The target was a JAB domain-containing protein from Sphingobacterium. Its site was a largely helical surface, with a leucine-rich hydrophobic patch bordered by charged side chains.

Target sequence: MENYYELNEIKVSYKPAFNLTERPLVNSSAKIAKLLRDIWDDDTIQLFETFKVIFLNAQIKILGVMDIGLGGTDSTPVDVRRIFSTALLCNSVNIILSHNHPSGNLQPSNADRLITSRIIEAGELLNIKVLDHIIITENGYLSFSDEGFM

Starting design, a 65-residue minibinder: RLEEKAYEASEEFLDEGYEMSALSYPRDGKRYIVTFFDKDDEFRAVLLAEEDEDGNITVKSKRLS

This is the structural model for those sequences.
């Protein structure tokens, strides 16, 4: 097994209609989910789990979105090294975690909850705040913050 | 300097059998981060070495749930 944890590239993406003082202010789970649905690959959202991180600055403006893991058979390995190194490189102090469930089931797995807790705890030391974790499906989303999982 | 202090502080985790991975260096050269993984490749601890404006280095670590 090679390169399944390797960061292929850092892609900084914004919605084309964004400007710096408008739309990048992500202040609700519904707005985050809409952004994620707009950028998620419609062809794979029902096929493979992928994990994406939104990197934000101190004013909650989006710096970029990065794919962190590649889906395996039943899980997506999350390489936290890439999350934190990327946050440092782009000077991000706020992040949003996200992944899809191809099945359409919105419930977080125990593994989802554990890795989220560990990323939050590590971020407390590193001064990188996890604002939310969004599970997205073709027809819906779940926010960890809204549902009290974090 | 930061790297050396971070490695010194990491020895306790290495003695416990954790594997370490140093993260990319901060842009300002004032922060150095080490992540630690157990035998099952689970993320278990993080360490931060930081230099303040006066040149003093602090090292902090946190064991994760």
């Amino acid at each position: 097994m090679e390169n399944y944890y390797e960061l292929n590239e850092i892609k900084v993406s914004y919605k084309p209609a964004f400007n710096l003082t408008e739309r990048p202010l992500v202040n609700s789970s519904a707005k985050i989910a809409k952004l994620l649905r707009d950028i998620w690959d419609d062809d794979t959202i029902q096929l493979f789990e992928t994990f994406k991180v939104i990197f934000l600055n101190a004013q909650i403006k989006i710096l970029g979105v990065m794919d962190i893991g590649l889906g395996g058979t039943d899980s997506t390995p999350v390489d936290v090294r890439r999350i934190f190194s990327t946050a440092l490189l782009c000077n991000s102090v706020n992040i949003i975690l996200s992944h899809n469930h191809p099945s359409g089931n919105l419930q977080p797995s125990n593994a989802d909850r554990l890795i989220t807790s560990r990323i939050i705890e590590a971020g407390e030391l590193l001064n990188i705040k996890v604002l939310d974790h969004i599970i997205i499906t073709e027809n819906g989303y779940l926010s960890f913050s809204d549902e009290g999982f974090m | 300097r930061l790297e050396e202090k971070a490695y010194e502080a990491s020895e306790e985790f290495l003695d416990e059998g954790y594997e370490m991975s140093a993260l990319s260096y901060p842009r300002d050269g004032k922060r150095y981060i080490v992540t630690f993984f157990d035998k099952d490749d689970e993320f278990r601890a993080v360490l931060l070495a930081e230099e303040d404006e006066d040149g003093n280095i602090t090292v902090k670590s946190k064991r994760l749930s």

All structures and effects on binding described here were computed, not measured.

At the start, the binder laid its strands across the patch, where Ile33, Val46 and Leu48 together covered target Leu88, Ala122, Leu125 and Leu126. From a loop, binder Phe43 reached target Val80, Phe84 and Ala122. Each variant was built on the best design so far, called the reference, and compared with it.

The first variant changed binder valine 46 to alanine and was predicted to be very harmful. From the third strand, Val46 had nestled against target Ala122, Leu125 and Leu126, whereas alanine only grazed Ala122 and Leu125. The salt bridge from binder Lys62 to target Glu124 also disappeared. A lone methyl group probably left this hydrophobic spot underfilled.

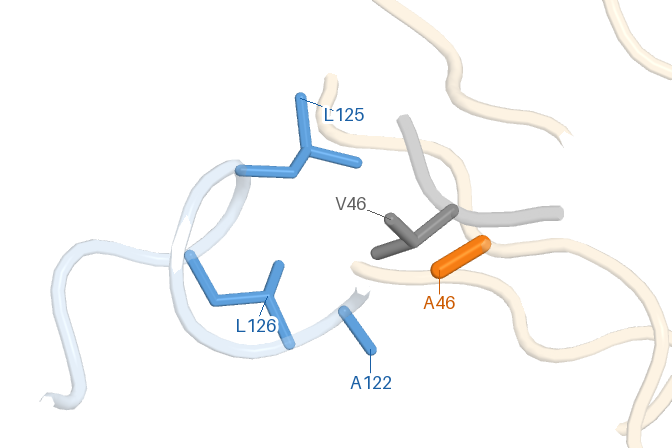
Valine 46 to alanine, with the old side chain in gray, the new one in orange, and target Ala122, Leu125 and Leu126 in blue. Each close-up shows one of several predicted models, with close polar atoms joined by dashes; only those that persist from model to model count as bonds in the text.

Mutating lysine 60 to threonine, on the binder's fourth strand, was predicted to be harmless but no improvement, so the reference stayed. Lysine had rested against target Leu125, which the shorter threonine scarcely reached. That contact apparently contributed little.

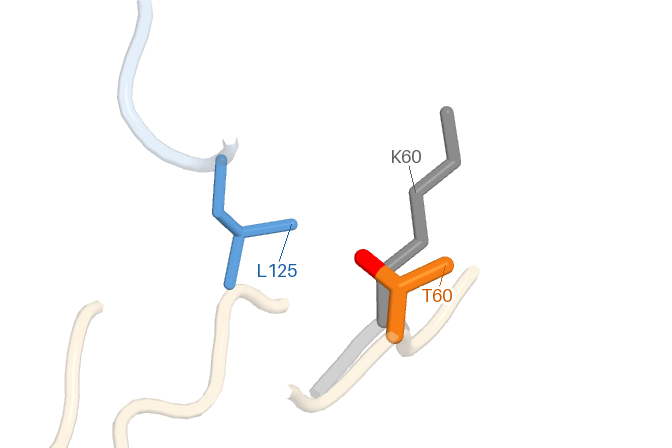
Lysine 60 to threonine, beside target Leu125.

Next came binder lysine 5 to alanine with valine 46 to leucine, a pair predicted to be harmful. Position 5, in the helix, had no lasting target contact in either form. Leu46 still met target Ala122, Leu125 and Leu126, and binder Lys62 gained contact with Leu125, so the contacts did not explain the decline. Valine's compact, strand-favoring shape may have fitted better, but the mutations were not separated.

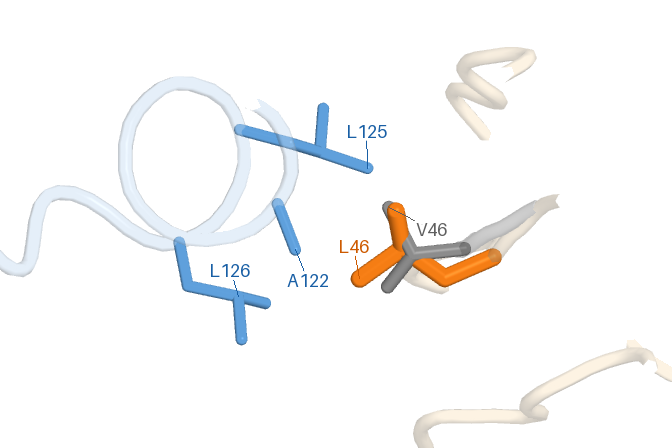
Valine 46 to leucine, among target Ala122, Leu125 and Leu126.

Changing binder glycine 29 to proline and lysine 60 to glutamine was predicted to be helpful, and this variant became the reference. Gln60 lay against target Leu125 as lysine had, while loop position 29 formed no stable contact before or after. Proline may have stiffened the loop, though the contacts offered no clear reason for the gain and neither mutation could be credited alone.

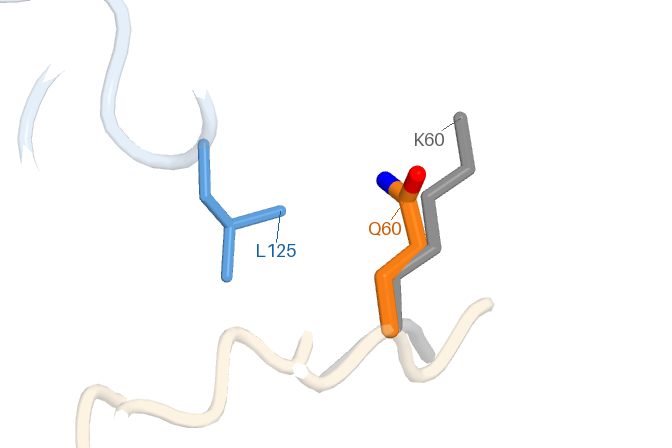
Lysine 60 to glutamine, next to target Leu125.

The combination of binder leucine 23 to valine and arginine 31 to glutamate was predicted to be harmful. On the first strand, position 23 traded its contact with target Arg81 for one with Ser85. On the second, Arg31 had donated a hydrogen bond to the backbone of target Leu126, which glutamate could not do; it merely brushed target Leu88. Either change could have been responsible.

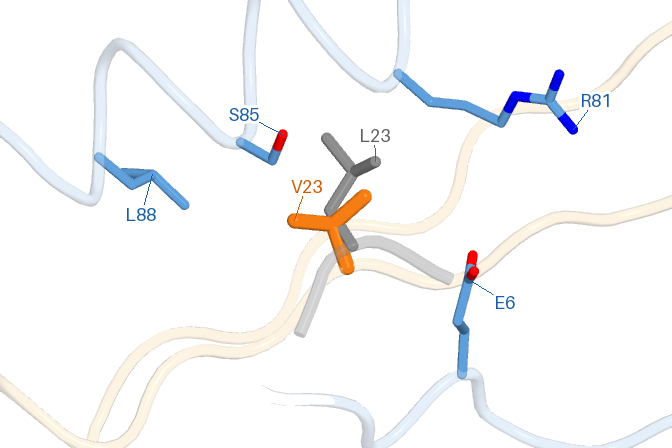
Leucine 23 to valine near target Arg81, Ser85 and Leu88, with the old binder overlaid on the new pose.

A variant carrying binder leucine 23 to phenylalanine and phenylalanine 43 to asparagine was predicted to be very harmful. It could not be placed reliably on the target, so its contacts were unknown. In the reference, Leu23 touched target Arg81, while Phe43 lay against target Val80, Phe84, Arg118 and Ala122. Replacing that ring with a small polar amide was a plausible cause, as was the added bulk at position 23.

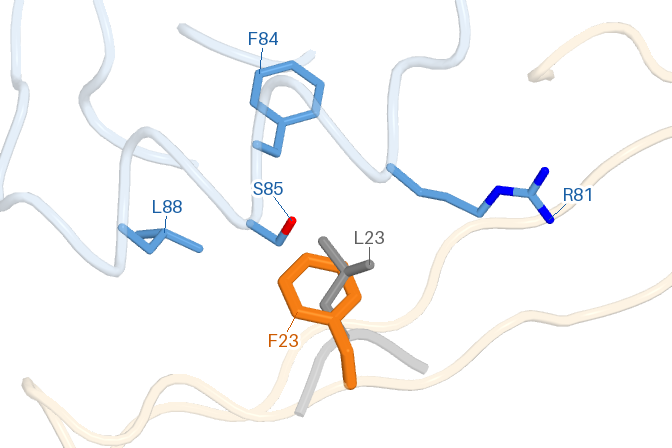
Leucine 23 to phenylalanine, overlaid on the earlier design's pose near target Arg81, Phe84, Ser85 and Leu88.

On its own, binder leucine 23 to tryptophan was predicted to be severely harmful. The indole met target Phe84, Ser85 and Leu88 in place of leucine's partner, Arg81. Reaching more of the surface did not mean fitting it better: the ring may have been too large, or the Arg81 contact may have mattered.

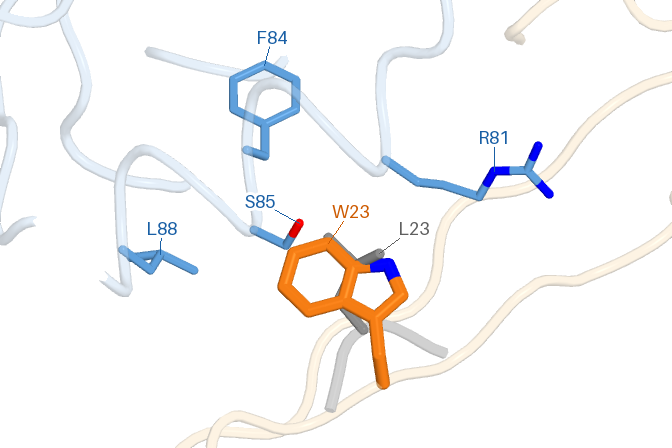
Leucine 23 to tryptophan, with target Arg81, Phe84, Ser85 and Leu88.

In a binder loop, tyrosine 25 to asparagine was predicted to be helpful and was carried into the reference. Tyrosine had leaned on target Leu88. Asparagine touched both Leu88 and Leu89 and hydrogen-bonded to the Leu88 backbone, suggesting that a small amide suited this edge of the patch. Elsewhere, binder Asp41 gained a salt bridge to target Arg81, while binder Phe37 lost contact with target Val80.

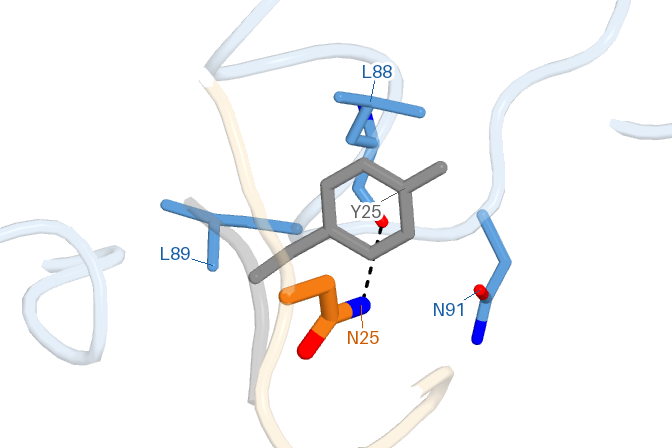
Tyrosine 25 to asparagine near target Leu88, Leu89 and Asn91, with the old binder overlaid on the new pose.

Threonine 35 to phenylalanine, on the binder's second strand, was predicted to be neutral and was not kept. Threonine had hardly reached target Arg81, whereas the ring pressed against Arg81 and Phe84. The binder shifted, and its Phe37 regained target Val80, but its Asn25 let go of target Leu88 and its Asp41 salt bridge broke. Gains and losses seemed to cancel.

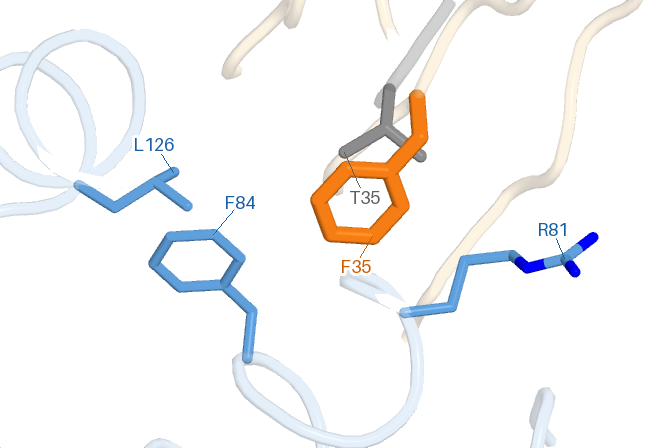
Threonine 35 to phenylalanine, with target Arg81, Phe84 and Leu126.

Near the binder's C-terminus, arginine 63 to tyrosine with leucine 64 to phenylalanine was predicted to be harmful. Position 63 gave up a faint contact with target Glu121, while Phe64 kept leucine's partners, target Arg118, Glu121 and Ala122. Although binder Phe37 regained target Val80, binder Val46 lost target Leu125, Lys62 lost its salt bridge, and Ser65 lost a backbone hydrogen bond to target Glu121. The rings may have unsettled their neighbors.

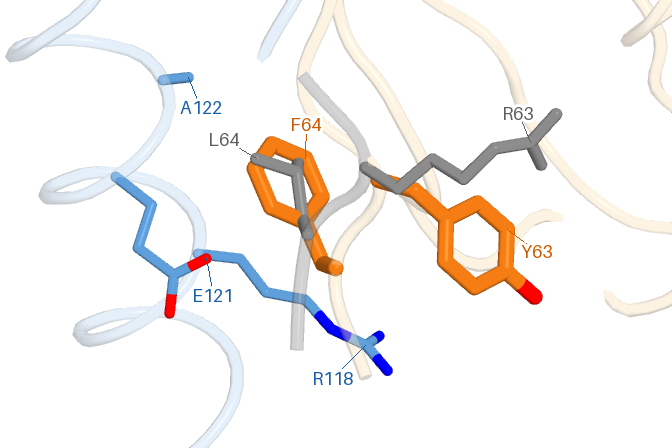
Arginine 63 to tyrosine and leucine 64 to phenylalanine, beside target Arg118, Glu121 and Ala122.

Binder asparagine 25 to aspartate and arginine 31 to lysine were together predicted to be harmless, without displacing the reference. Both positions lost their hydrogen bonds to the target backbone and kept only glancing contacts around target Leu88. Binder Asp41 also lost its salt bridge. In possible compensation, binder Arg27 hydrogen-bonded to the backbone of target Leu89, and binder Phe37 returned to target Val80.

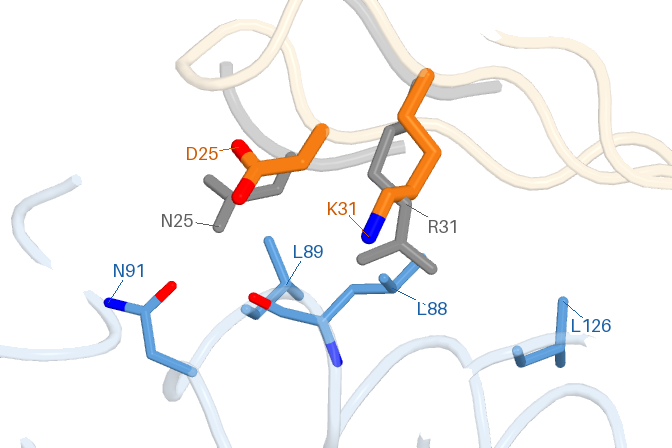
Asparagine 25 to aspartate and arginine 31 to lysine, with target Leu88, Leu89, Asn91 and Leu126.

Pairing binder glutamate 42 to leucine with arginine 44 to histidine was predicted to be harmful. Glu42, in a loop, had formed a salt bridge with target Arg118, while Arg44, on the third strand, had held a like charge nearby. Both replacements only skimmed Arg118. Losing the attraction probably outweighed any relief from repulsion, even with binder Phe37 back on target Val80.

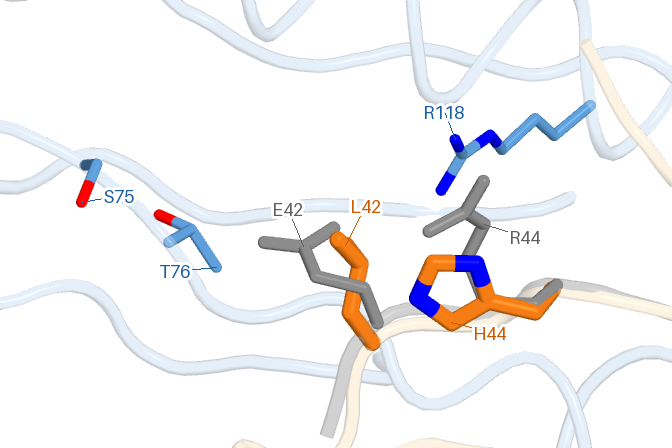
Glutamate 42 to leucine and arginine 44 to histidine, near target Ser75, Thr76 and Arg118.

The prediction for binder glutamate 42 to valine with leucine 48 to phenylalanine was very harmful, and no trustworthy binding arrangement emerged. Valine could not keep the salt bridge to target Arg118. On the third strand, a rigid ring may also have crowded target Leu125 and Leu126, where Leu48 had fitted. The share of each mutation remained unknown.

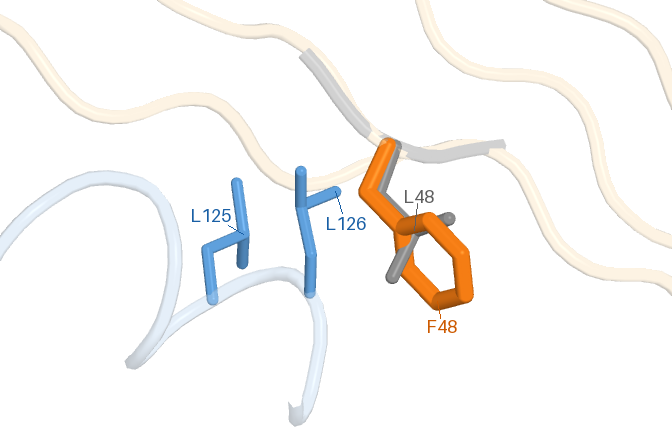
Leucine 48 to phenylalanine, overlaid on the earlier design's pose beside target Leu125 and Leu126.

Trimming binder threonine 35 to serine was predicted to be highly harmful. Only a marginal contact with target Arg81 vanished, too little to explain the drop. Since phenylalanine had been tolerated here, serine may have been too small, or less able than either to support the strand.

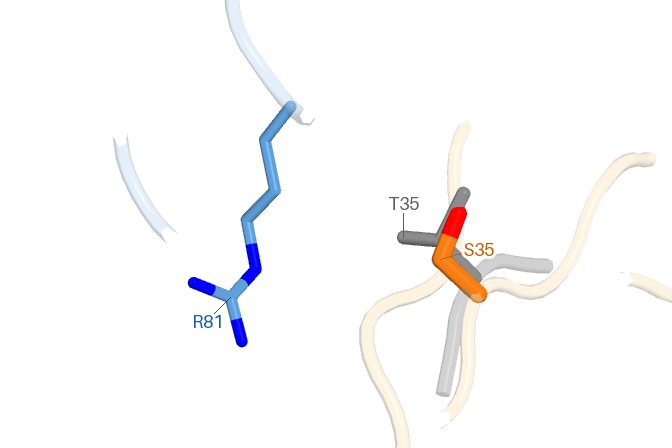
Threonine 35 to serine, near target Arg81.

Changing binder arginine 1 to serine and arginine 31 to glutamine was predicted to be helpful, giving a new reference. Neither new residue held a lasting target contact, so the Arg31 hydrogen bond to target Leu126 appeared dispensable. Binder Pro26, Arg27 and Phe37 gained contacts with target Leu89, Asn91 and Val80, respectively. Meanwhile, binder Asn25 lost its hydrogen bond and its Leu89 contact, and Asp41 lost its salt bridge. The benefit may have come indirectly from a resettled loop, through either mutation.

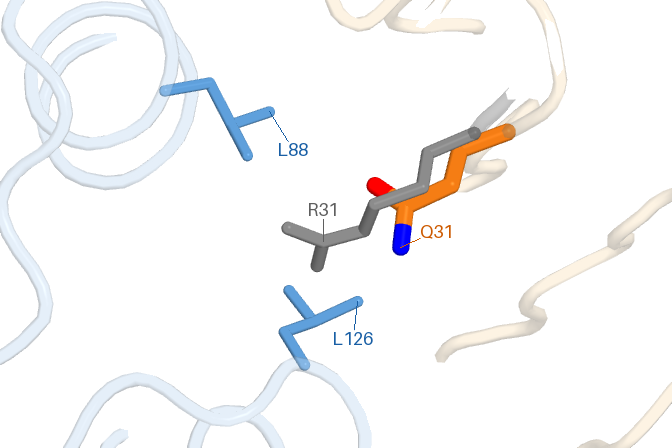
Arginine 31 to glutamine, with target Leu88 and Leu126.

Arginine 27 to leucine, in that binder loop, was predicted to be harmful. The side chain moved from target Asn91 to Leu89, and binder Ser65 gained a hydrogen bond to target Ser117. These contacts gave no clear explanation, though a long polar residue may have suited the rim better.

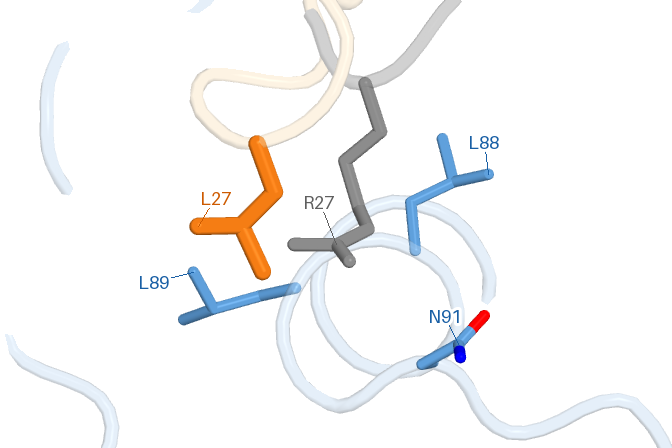
Arginine 27 to leucine, beside target Leu88, Leu89 and Asn91.

The best design overall combined arginine 1 to serine, tyrosine 25 to asparagine, glycine 29 to proline, arginine 31 to glutamine and lysine 60 to glutamine. It was predicted to be far better than the start, with a confidently modelled interface.

Final sequence: SLEEKAYEASEEFLDEGYEMSALSNPRDPKQYIVTFFDKDDEFRAVLLAEEDEDGNITVQSKRLS

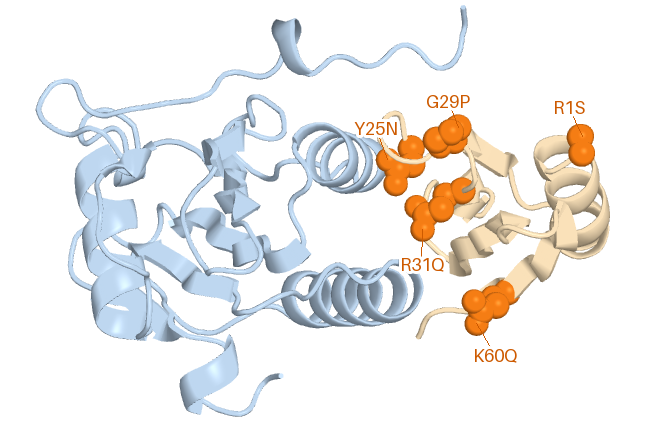
The final complex, with the target in pale blue, the binder in pale orange and the mutated side chains as orange spheres.

For this target, the predictions favored preserving the binder's hydrophobic center: Ile33, Val46 and Leu48 over the target's leucines, Phe37 and Phe43 around target Val80, Leu23 against target Arg81, and Leu64 by target Ala122. The clearest evidence supported valine at 46, leucine at 23 and something larger than serine at 35. Around that center, the favored design kept salt bridges from binder Glu42 to target Arg118 and from binder Lys62 to target Glu124. Its gains came at the periphery, from a small polar residue at 25 and from paired mutations that included glutamines at 31 and 60. The predictions argued against shrinking position 46, placing tryptophan at 23 or putting leucine at 27. Less certainly, because the mutations came in pairs, they also disfavored removing the Phe43 ring or the Glu42 charge, and introducing aromatic bulk at 48 or 64.